# Side-chain swaps in a nanobody against a Dehalococcoidia hydrolase-like protein

The most distinctive residue of this site was a phenylalanine near the target's C-terminus, a large ring at the end of a helical face made mostly of small and aliphatic side chains. The target was the KANL3/Tex30 alpha/beta hydrolase-like domain-containing protein from a Dehalococcoidia bacterium, and the binder was a 122-residue nanobody. All structures and binding effects described here were computed, not measured.

Target sequence: MFLKPTVSRAEGLVIGGKSMGGRIASMVAEEAGVAGVVCFGYPFHPPGKPDRLRTAHLEPIRTPVLILQGERDPFGRREEVAGYGLSEQVRLHWLVDGDHGLKPRKASGRTEAENLAEAVGEAARFVFEVTGG

Starting nanobody: QVQLVESGGGVVQAGGSLRLSCAASGSLADANAIAWYRQAPGNVRRLVAAIYSRFGITNYEDSVRGRFTISRDNAENTVSLQMNSLKPEDTAIYYCNVFSMDLDFLIVKLSWGQGTQVTVSS

Structure prediction before any mutation:
């Protein structure tokens, strides 16, 4: 439905966002006909309400989706997400000890900058893949 | 949209050095990552080196670590790749790449240069 304007390489449009922005991007992706979605910190459920899942549209989704998620993200921790029935098109990349902003605790031995750089690198690789490299 | 122009490629003997440069038509200040990729004949394009701009972190493919250095010059709006101790297996087309995200507007951009050939003869 939406225009498919050229994004950098003229291969297709990739959209994305942080938290709710990423969820919105994933919800409009199929109708918009985009090549892929990148989400930083997907809000799988409200903190403290793990049964209020926001995954229904991700179960049948055919658009590639990359979710860059902190292991300790209160909106969806690594151990919780392992049990979700997500489409094979949804790829999770976990940032060590990261919270909702991908920020690790000092005791983890990782820095925020290292986690964010890893996440950006994975996002760039994903965009390269889905736009035809 | 940022346009990128690579330069500095050429033919060099094994053990030699080359310095690649990537000039950007727009500001690189908002880039999340700036990188060099390479594509050898018959192979896929692979990451060689990256700068994750806001954090000052660099990353290198294992085969080039210690031999190649990526650097950024904000004043000249360029990114360079210094390649030392070149080997025949470094022969490839080298591409400059800029990755930008504006998460407030759901925009993700990946920009490529046209590439510059590097040929290392034995």
């Amino acid at each position: 439905m939406f225009l498919k304007p050229t994004v950098s390489r003229a291969e297709g449009l990739v959209i994305g966002g942080k938290s709710m922005g990423g969820r919105i991007a994933s919800m409009v992706a199929e109708e918009a006909g985009v090549a892929g979605v990148v989400c930083f910190g997907y809000p799988f459920h409200p903190p403290g309400k793990p049964d209020r899942l926001r995954t229904a549209h991700l179960e049948p989704i055919r658009t590639p989706v990359l979710i860059l998620q902190g292991e300790r993200d209160p909106f969806g921790r690594r151990e919780e997400v392992a049990g979700y029935g997500l489409s094979e098109q949804v790829r999770l990349h976990w940032l060590v000890d990261g919270d909702h902003g991908l920020k690790p605790r000092k005791a983890s031995g990782r820095t925020e900058a290292e986690n964010l750089a890893e996440a950006v690198g994975e996002a760039a690789r994903f965009v390269f893949e889905v736009t035809g490299g | 949209q940022v346009q990128l122009v690579e330069s500095g490629g050429g033919v060099v003997q094994a053990g030699g050095s080359l310095r690649l440069s990537c000039a950007a038509s727009g500001s690189l200040a908002d880039a999340n990552a700036i990188a060099w990729y390479r594509q050898a004949p018959g192979n896929v394009r692979r990451l060689v080196a990256a700068i994750y701009s806001r954090f000052g972190i660099t990353n290198y493919e294992d085969s080039v670590r210690g031999r190649f250095t990526i650097s950024r010059d904000n004043a000249e709006n360029t990114v360079s790749l210094q390649m030392n101790s070149l080997k025949p297996e470094d022969t490839a087309i080298y591409y400059c790449n800029v990755f930008s995200m504006d998460l407030d507007f759901l925009i993700v951009k990946l920009s490529w240069g046209q590439g510059t050939q590097v040929t290392v003869s034995s």

In the starting model, the nanobody's Tyr52, Phe55 and Ile57 in CDR2, Asn32 in CDR1 and Phe99 in CDR3 lay along the target helix from Ala113 to Val127. Its Leu110 joined framework residues Arg45 and Trp112 around that prominent target ring, Phe128. The middle of CDR3 met the target's strands at Val14 to Gly17 and at Phe40. Each trial was built on, and compared with, the best design so far, called the reference.

## Trial 1: Leu110→Thr

The Leu110→Thr variant's predicted affinity was lower than that of the starting design. Leucine had rested against target Val127 and Phe128, whereas threonine reached only Val127. Farther along, binder Tyr52 lost touch with target Gly121. A short, partly polar side chain was probably poor cover for this hydrophobic end of the helix, and leucine stayed.

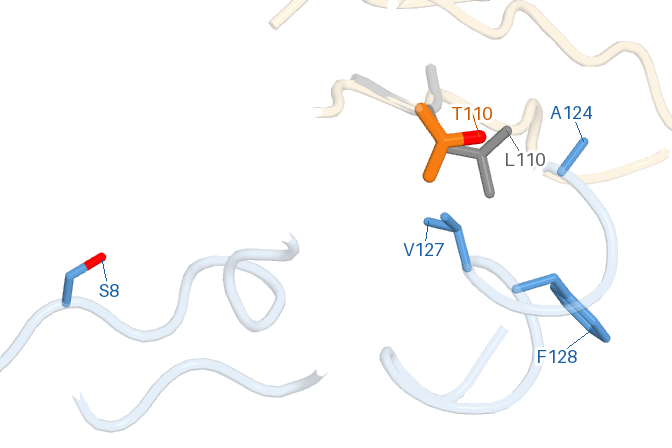
Leu110→Thr beside target Ala124, Val127 and Phe128, with the old side chain in gray, the new one in orange and target residues in blue. Only one of the repeated predictions is pictured each time, with dashes for its possible hydrogen bonds; some don't hold up in repeat predictions, and the text doesn't count them.

## Trial 2: Tyr52→Ile + Phe99→Val + Leu106→Gln

With Tyr52→Ile + Phe99→Val + Leu106→Gln in place, the binder was predicted to fall far short of the reference. The tyrosine had covered target Ala117, Val120 and Gly121, and the phenylalanine Val120, Ala123, Ala124 and Val127. The leucine had lain against target Gly16, sharing a backbone hydrogen bond with it.

The variant could not be placed reliably and was dropped. Removing aromatic surface or adding a polar amide could each have hurt, but their effects could not be separated.

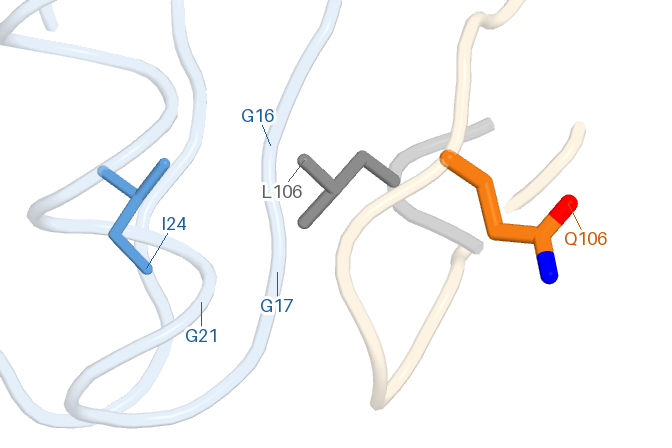
Leu106→Gln with target Gly16, Gly17, Gly21 and Ile24.

## Trial 3: Val108→Trp

The computed effect of Val108→Trp on binding was detrimental. This CDR3 valine had sat against the target strand at Val14 and Ile15. Tryptophan made a backbone hydrogen bond to Val14, but its packing moved to target Gly16, Val38 and Phe40. The indole may have been too bulky for the spot valine occupied, and the reference was unchanged.

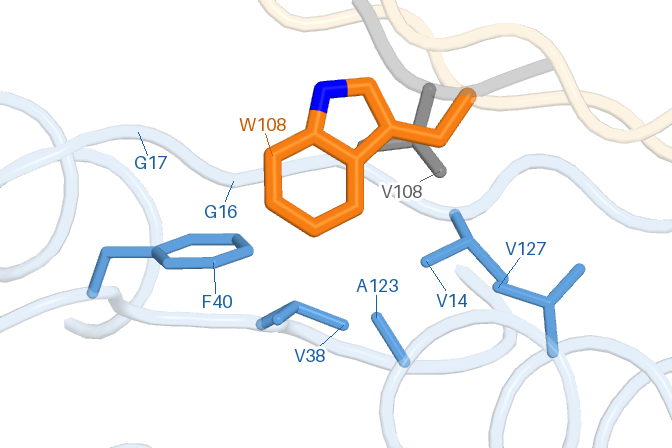
Val108→Trp among target Val14, Gly16, Val38 and Phe40.

## Trial 4: Leu103→Phe

The Leu103→Phe variant was expected to bind far more strongly than the reference, and it took over that role. The contacts did not explain the gain: leucine had touched target Gly17, while phenylalanine, in the middle of CDR3, found no consistent partner on the target in this model.

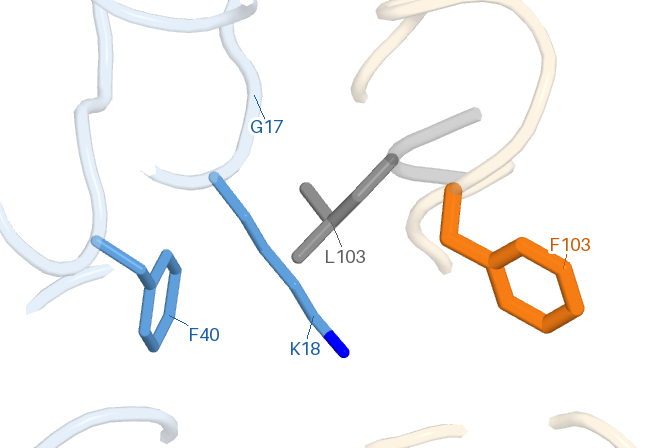
Leu103→Phe near target Gly17, Lys18 and Phe40.

## Trial 5: Val108→Ile

With Val108→Ile, predicted binding went down. In the new reference, valine both lay against target Val14 and Ile15 and made a backbone hydrogen bond to Val14. Isoleucine preserved all of that and also reached target Val38, so an added contact brought no benefit. Taken with the tryptophan result, this suggested a space already well filled by valine, which was kept.

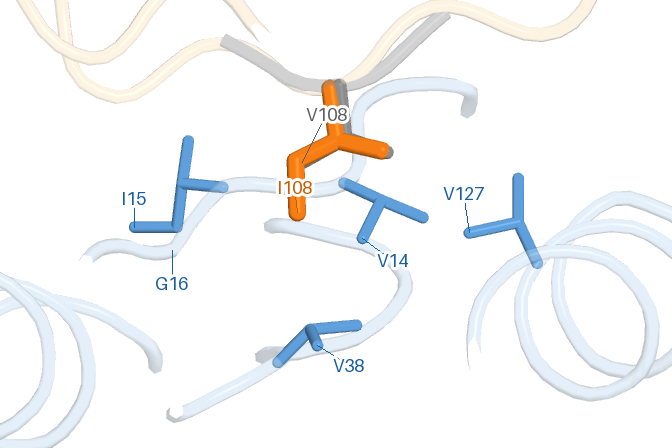
Val108→Ile with target Val14, Ile15 and Val38.

## Trial 6: Leu106→Ile

According to the model, Leu106→Ile severely impaired recognition of the target. Leucine had nestled against target Gly16 and Gly21. Isoleucine held the backbone hydrogen bond to Gly16 but lay against target Ile15, Gly16, Val38 and Phe40, and the nanobody shifted. Its Val108 picked up target Val127, while its Tyr52 came away from Ala117 and Gly121 and its Phe55 from Ala113.

Moving the branch next to the backbone probably changed how CDR3 sat, at a cost to CDR2 on the helix. The swap was discarded.

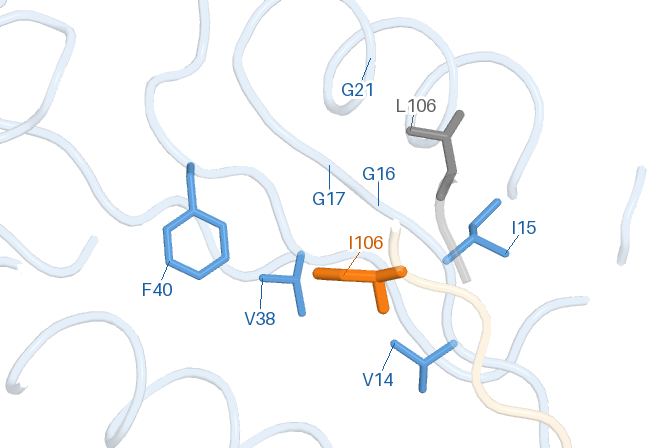
Leu106→Ile among target Ile15, Gly16, Gly21, Val38 and Phe40.

## Trial 7: Asn32→Leu + Tyr52→Trp + Ser111→Gly

The modelled affinity of Asn32→Leu + Tyr52→Trp + Ser111→Gly was far below that of the reference. Beforehand, Asn32 had only grazed target Val120, Ser111 had no stable partner, and Tyr52 had lain across target Ala117, Val120 and Gly121. No trustworthy arrangement emerged for the variant, so it was set aside. The larger ring at position 52 was a natural suspect, though the leucine or a more flexible CDR3 could also have been responsible.

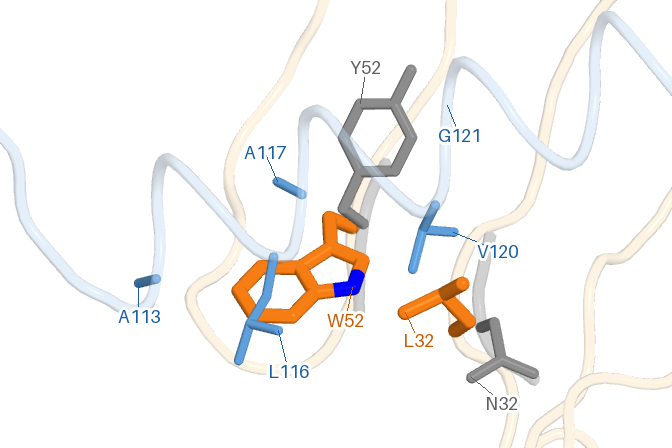
Tyr52→Trp and Asn32→Leu, laid onto the earlier design's pose, with target Ala117, Val120 and Gly121.

## Trial 8: Ala33→Thr + Val108→Ile + Ser111→Asn

Carrying Ala33→Thr + Val108→Ile + Ser111→Asn, the binder was predicted to underperform the reference by a wide margin. Position 33 lost its faint contact with target Val120, and position 111 still had no steady partner. Ile108 kept the backbone bond to target Val14 but traded packing against Val14 and Ile15 for Val127.

The nanobody also moved. Its Met101 reached target Val120 and its Asp104 made a backbone hydrogen bond with Lys18, while its Tyr52, Ile57 and Phe99 lost target Ala117, Glu114 and Ala123, respectively. Ile108 had been unfavorable alone and probably contributed, but the larger loss could not be assigned to any one swap. None was kept.

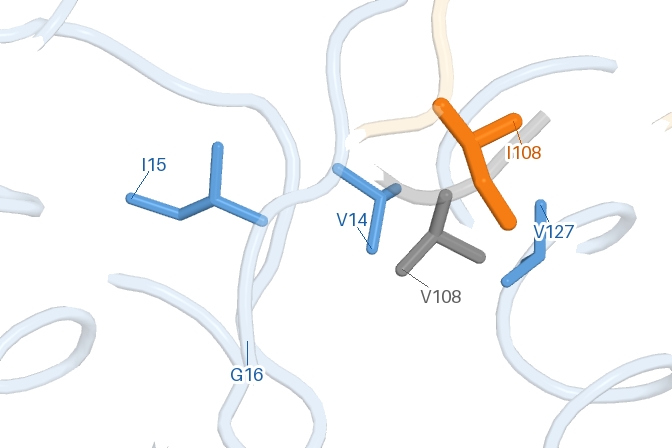
Val108→Ile with target Val14, Ile15, Gly16 and Val127.

## Trial 9: Ser111→Thr

The predicted effect of Ser111→Thr on binding was about neutral. Neither side chain engaged the target consistently, which may be why the extra methyl mattered so little. Elsewhere in CDR3, Ile107 gained target Leu13 and Leu106 lost target Gly21. The reference retained its serine.

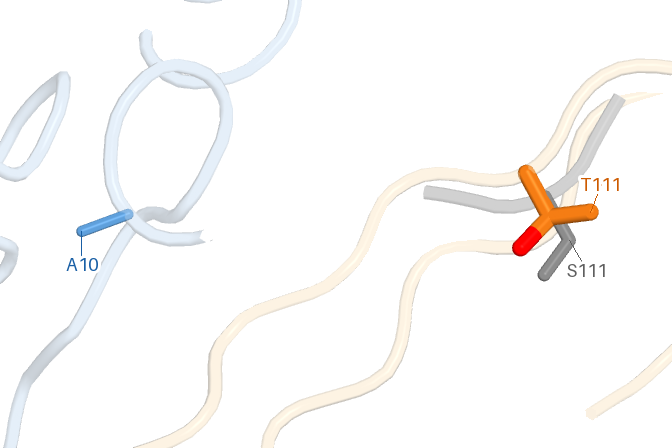
Ser111→Thr with target Ala10.

## Trial 10: Leu110→Pro

The Leu110→Pro variant was expected to show much weaker binding than the reference. Leucine had covered target Val127 and Phe128, and with proline the model settled on no dependable complex. Proline has less reach, lacks a backbone NH and restricts the chain, so it may have both uncovered the patch and distorted the base of CDR3. It was not carried forward.

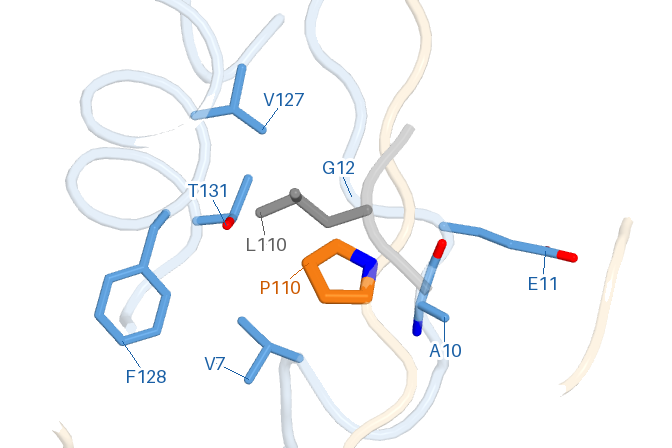
Leu110→Pro, laid onto the earlier design's pose, near target Val127, Phe128 and Thr131.

## Trial 11: Ile57→Gly

With Ile57→Gly, computed binding dropped sharply. Isoleucine had leaned on target Ala113, Glu114 and Ala117, and glycine maintained none of these contacts. As the nanobody repositioned, its Tyr52 lost target Val120 and its Leu110 lost Phe128, although its Val108 gained Val127. The isoleucine, which stayed, seemed to brace one end of an interface running the length of the helix.

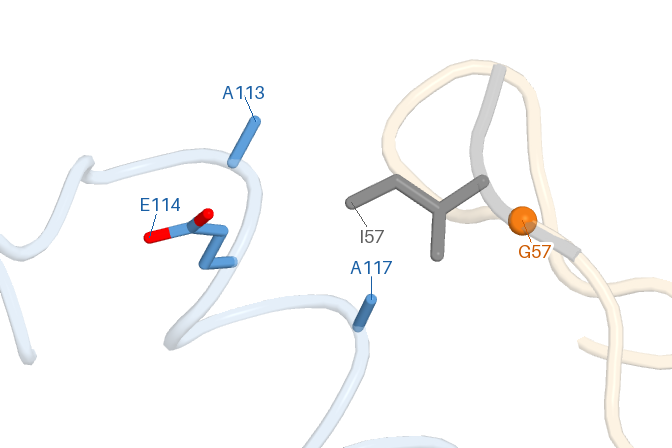
Ile57→Gly facing target Ala113, Glu114 and Ala117.

## Trial 12: Tyr52→Arg

In the model, Tyr52→Arg greatly impaired recognition of the target. Tyrosine had spanned target Ala117, Val120 and Gly121, where the absence of a side chain on glycine leaves room for a flat ring. The arginine variant could not be positioned with confidence, plausibly because that nonpolar patch offered nothing to balance a charge. This swap isolated position 52 as sensitive, and tyrosine remained.

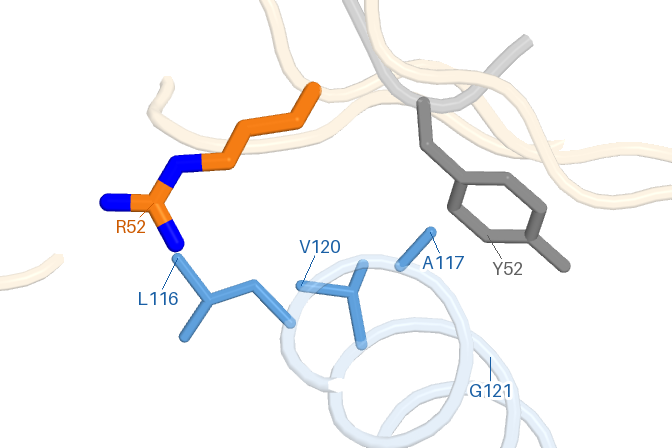
Tyr52→Arg with target Leu116, Ala117, Val120 and Gly121.

## Trial 13: Leu110→Met

The predicted affinity of the Leu110→Met variant was higher than that of the reference. Methionine kept leucine's contacts with target Val127 and Phe128 and added Ala124, one helical turn back. A longer, flexible hydrophobic chain probably followed this surface better, consistent with the losses for the shorter threonine and proline. Met110 joined Phe103 in the reference.

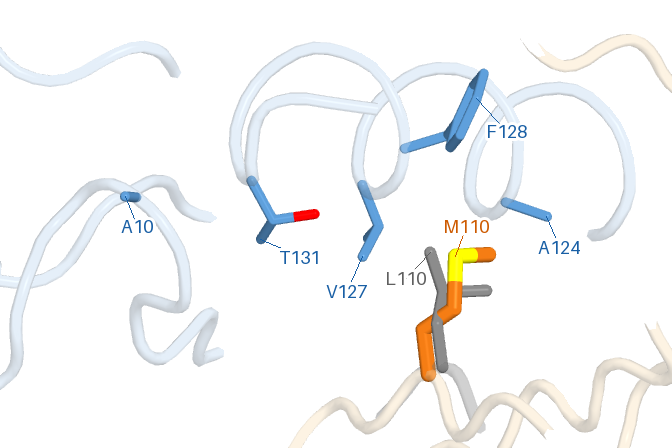
Leu110→Met beside target Ala124, Val127 and Phe128.

## Trial 14: Leu106→Met

With Leu106→Met in place, the binder was predicted to outbind the reference. The backbone hydrogen bond to target Gly16 persisted, while the packing moved from target Gly21 to Ala25, in a helix. An unbranched chain may have extended there without disturbing the loop as isoleucine apparently had. Met106 was carried forward.

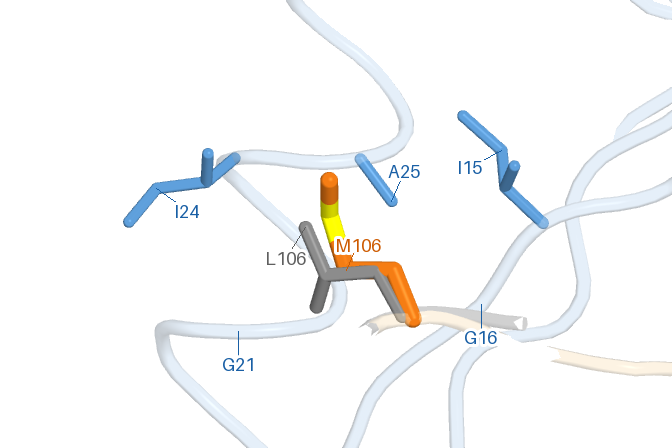
Leu106→Met with target Gly16, Gly21, Ile24 and Ala25.

## Trial 15: Ala33→Arg + Phe55→Tyr + Phe105→Ala

The computed effect of Ala33→Arg + Phe55→Tyr + Phe105→Ala on binding was favorable. Where alanine had just brushed target Val120, Arg33 lay against Ala124, presumably through its aliphatic stem. Tyr55 retained target Ala113, Leu116 and Ala117 but gave up Val120. Position 105 had no lasting contact in either form, and framework Tyr37 newly met target Phe128. The swaps were kept together, and none could be credited individually.

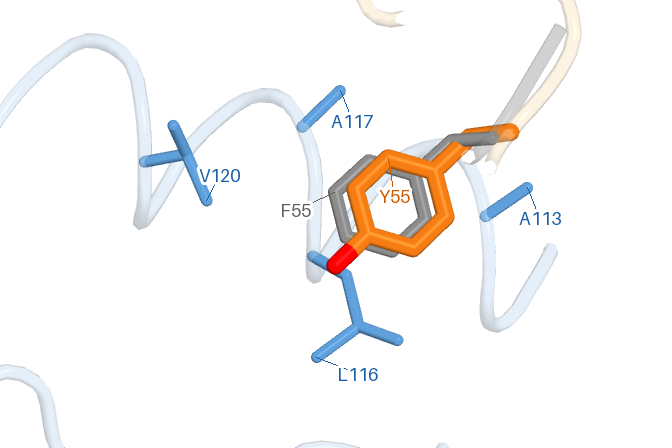
Phe55→Tyr with target Ala113, Leu116, Ala117 and Val120.

## Ala33→Arg + Phe55→Tyr + Leu103→Phe + Phe105→Ala + Leu106→Met + Leu110→Met

The best design overall combined these six swaps and was predicted to bind far better than the starting nanobody, with a confidently modelled interface. Here its Phe103 rested on target Gly16, Gly17, Lys18 and Phe40. A ring lying over a glycine-rich strand offered a possible reason for the earlier gain, although those contacts were not established when the swap was made.

Final nanobody: QVQLVESGGGVVQAGGSLRLSCAASGSLADANRIAWYRQAPGNVRRLVAAIYSRYGITNYEDSVRGRFTISRDNAENTVSLQMNSLKPEDTAIYYCNVFSMDFDAMIVKMSWGQGTQVTVSS

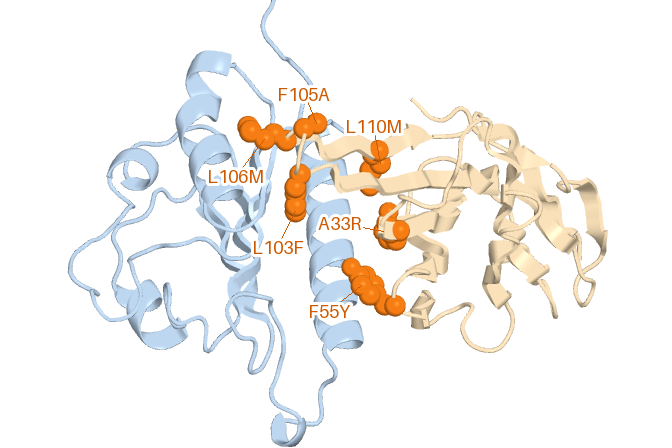
The whole final complex, with the target in pale blue, the binder in pale orange and side chains that differ from the start as orange spheres.

Along the target's helix, the predictions favored broad aromatic and aliphatic cover from the binder: tyrosine at 52, isoleucine at 57 and a long, flexible methionine at 110. An aromatic ring at 55, Phe99 and the framework residues around target Phe128 completed that surface, though none was tested alone. By the target's strands, they favored phenylalanine at binder position 103, methionine at 106 and a compact valine at 108, with the backbones of the latter two bonded to target Gly16 and Val14.

The predictions argued against arginine at 52, removing the side chain at 57, isoleucine's β-branch at 106, enlarging 108, and threonine or proline at 110. Overall they preferred hydrophobic side chains shaped to each spot, so that CDR3 could meet the strands while CDR2 stayed seated on the helix.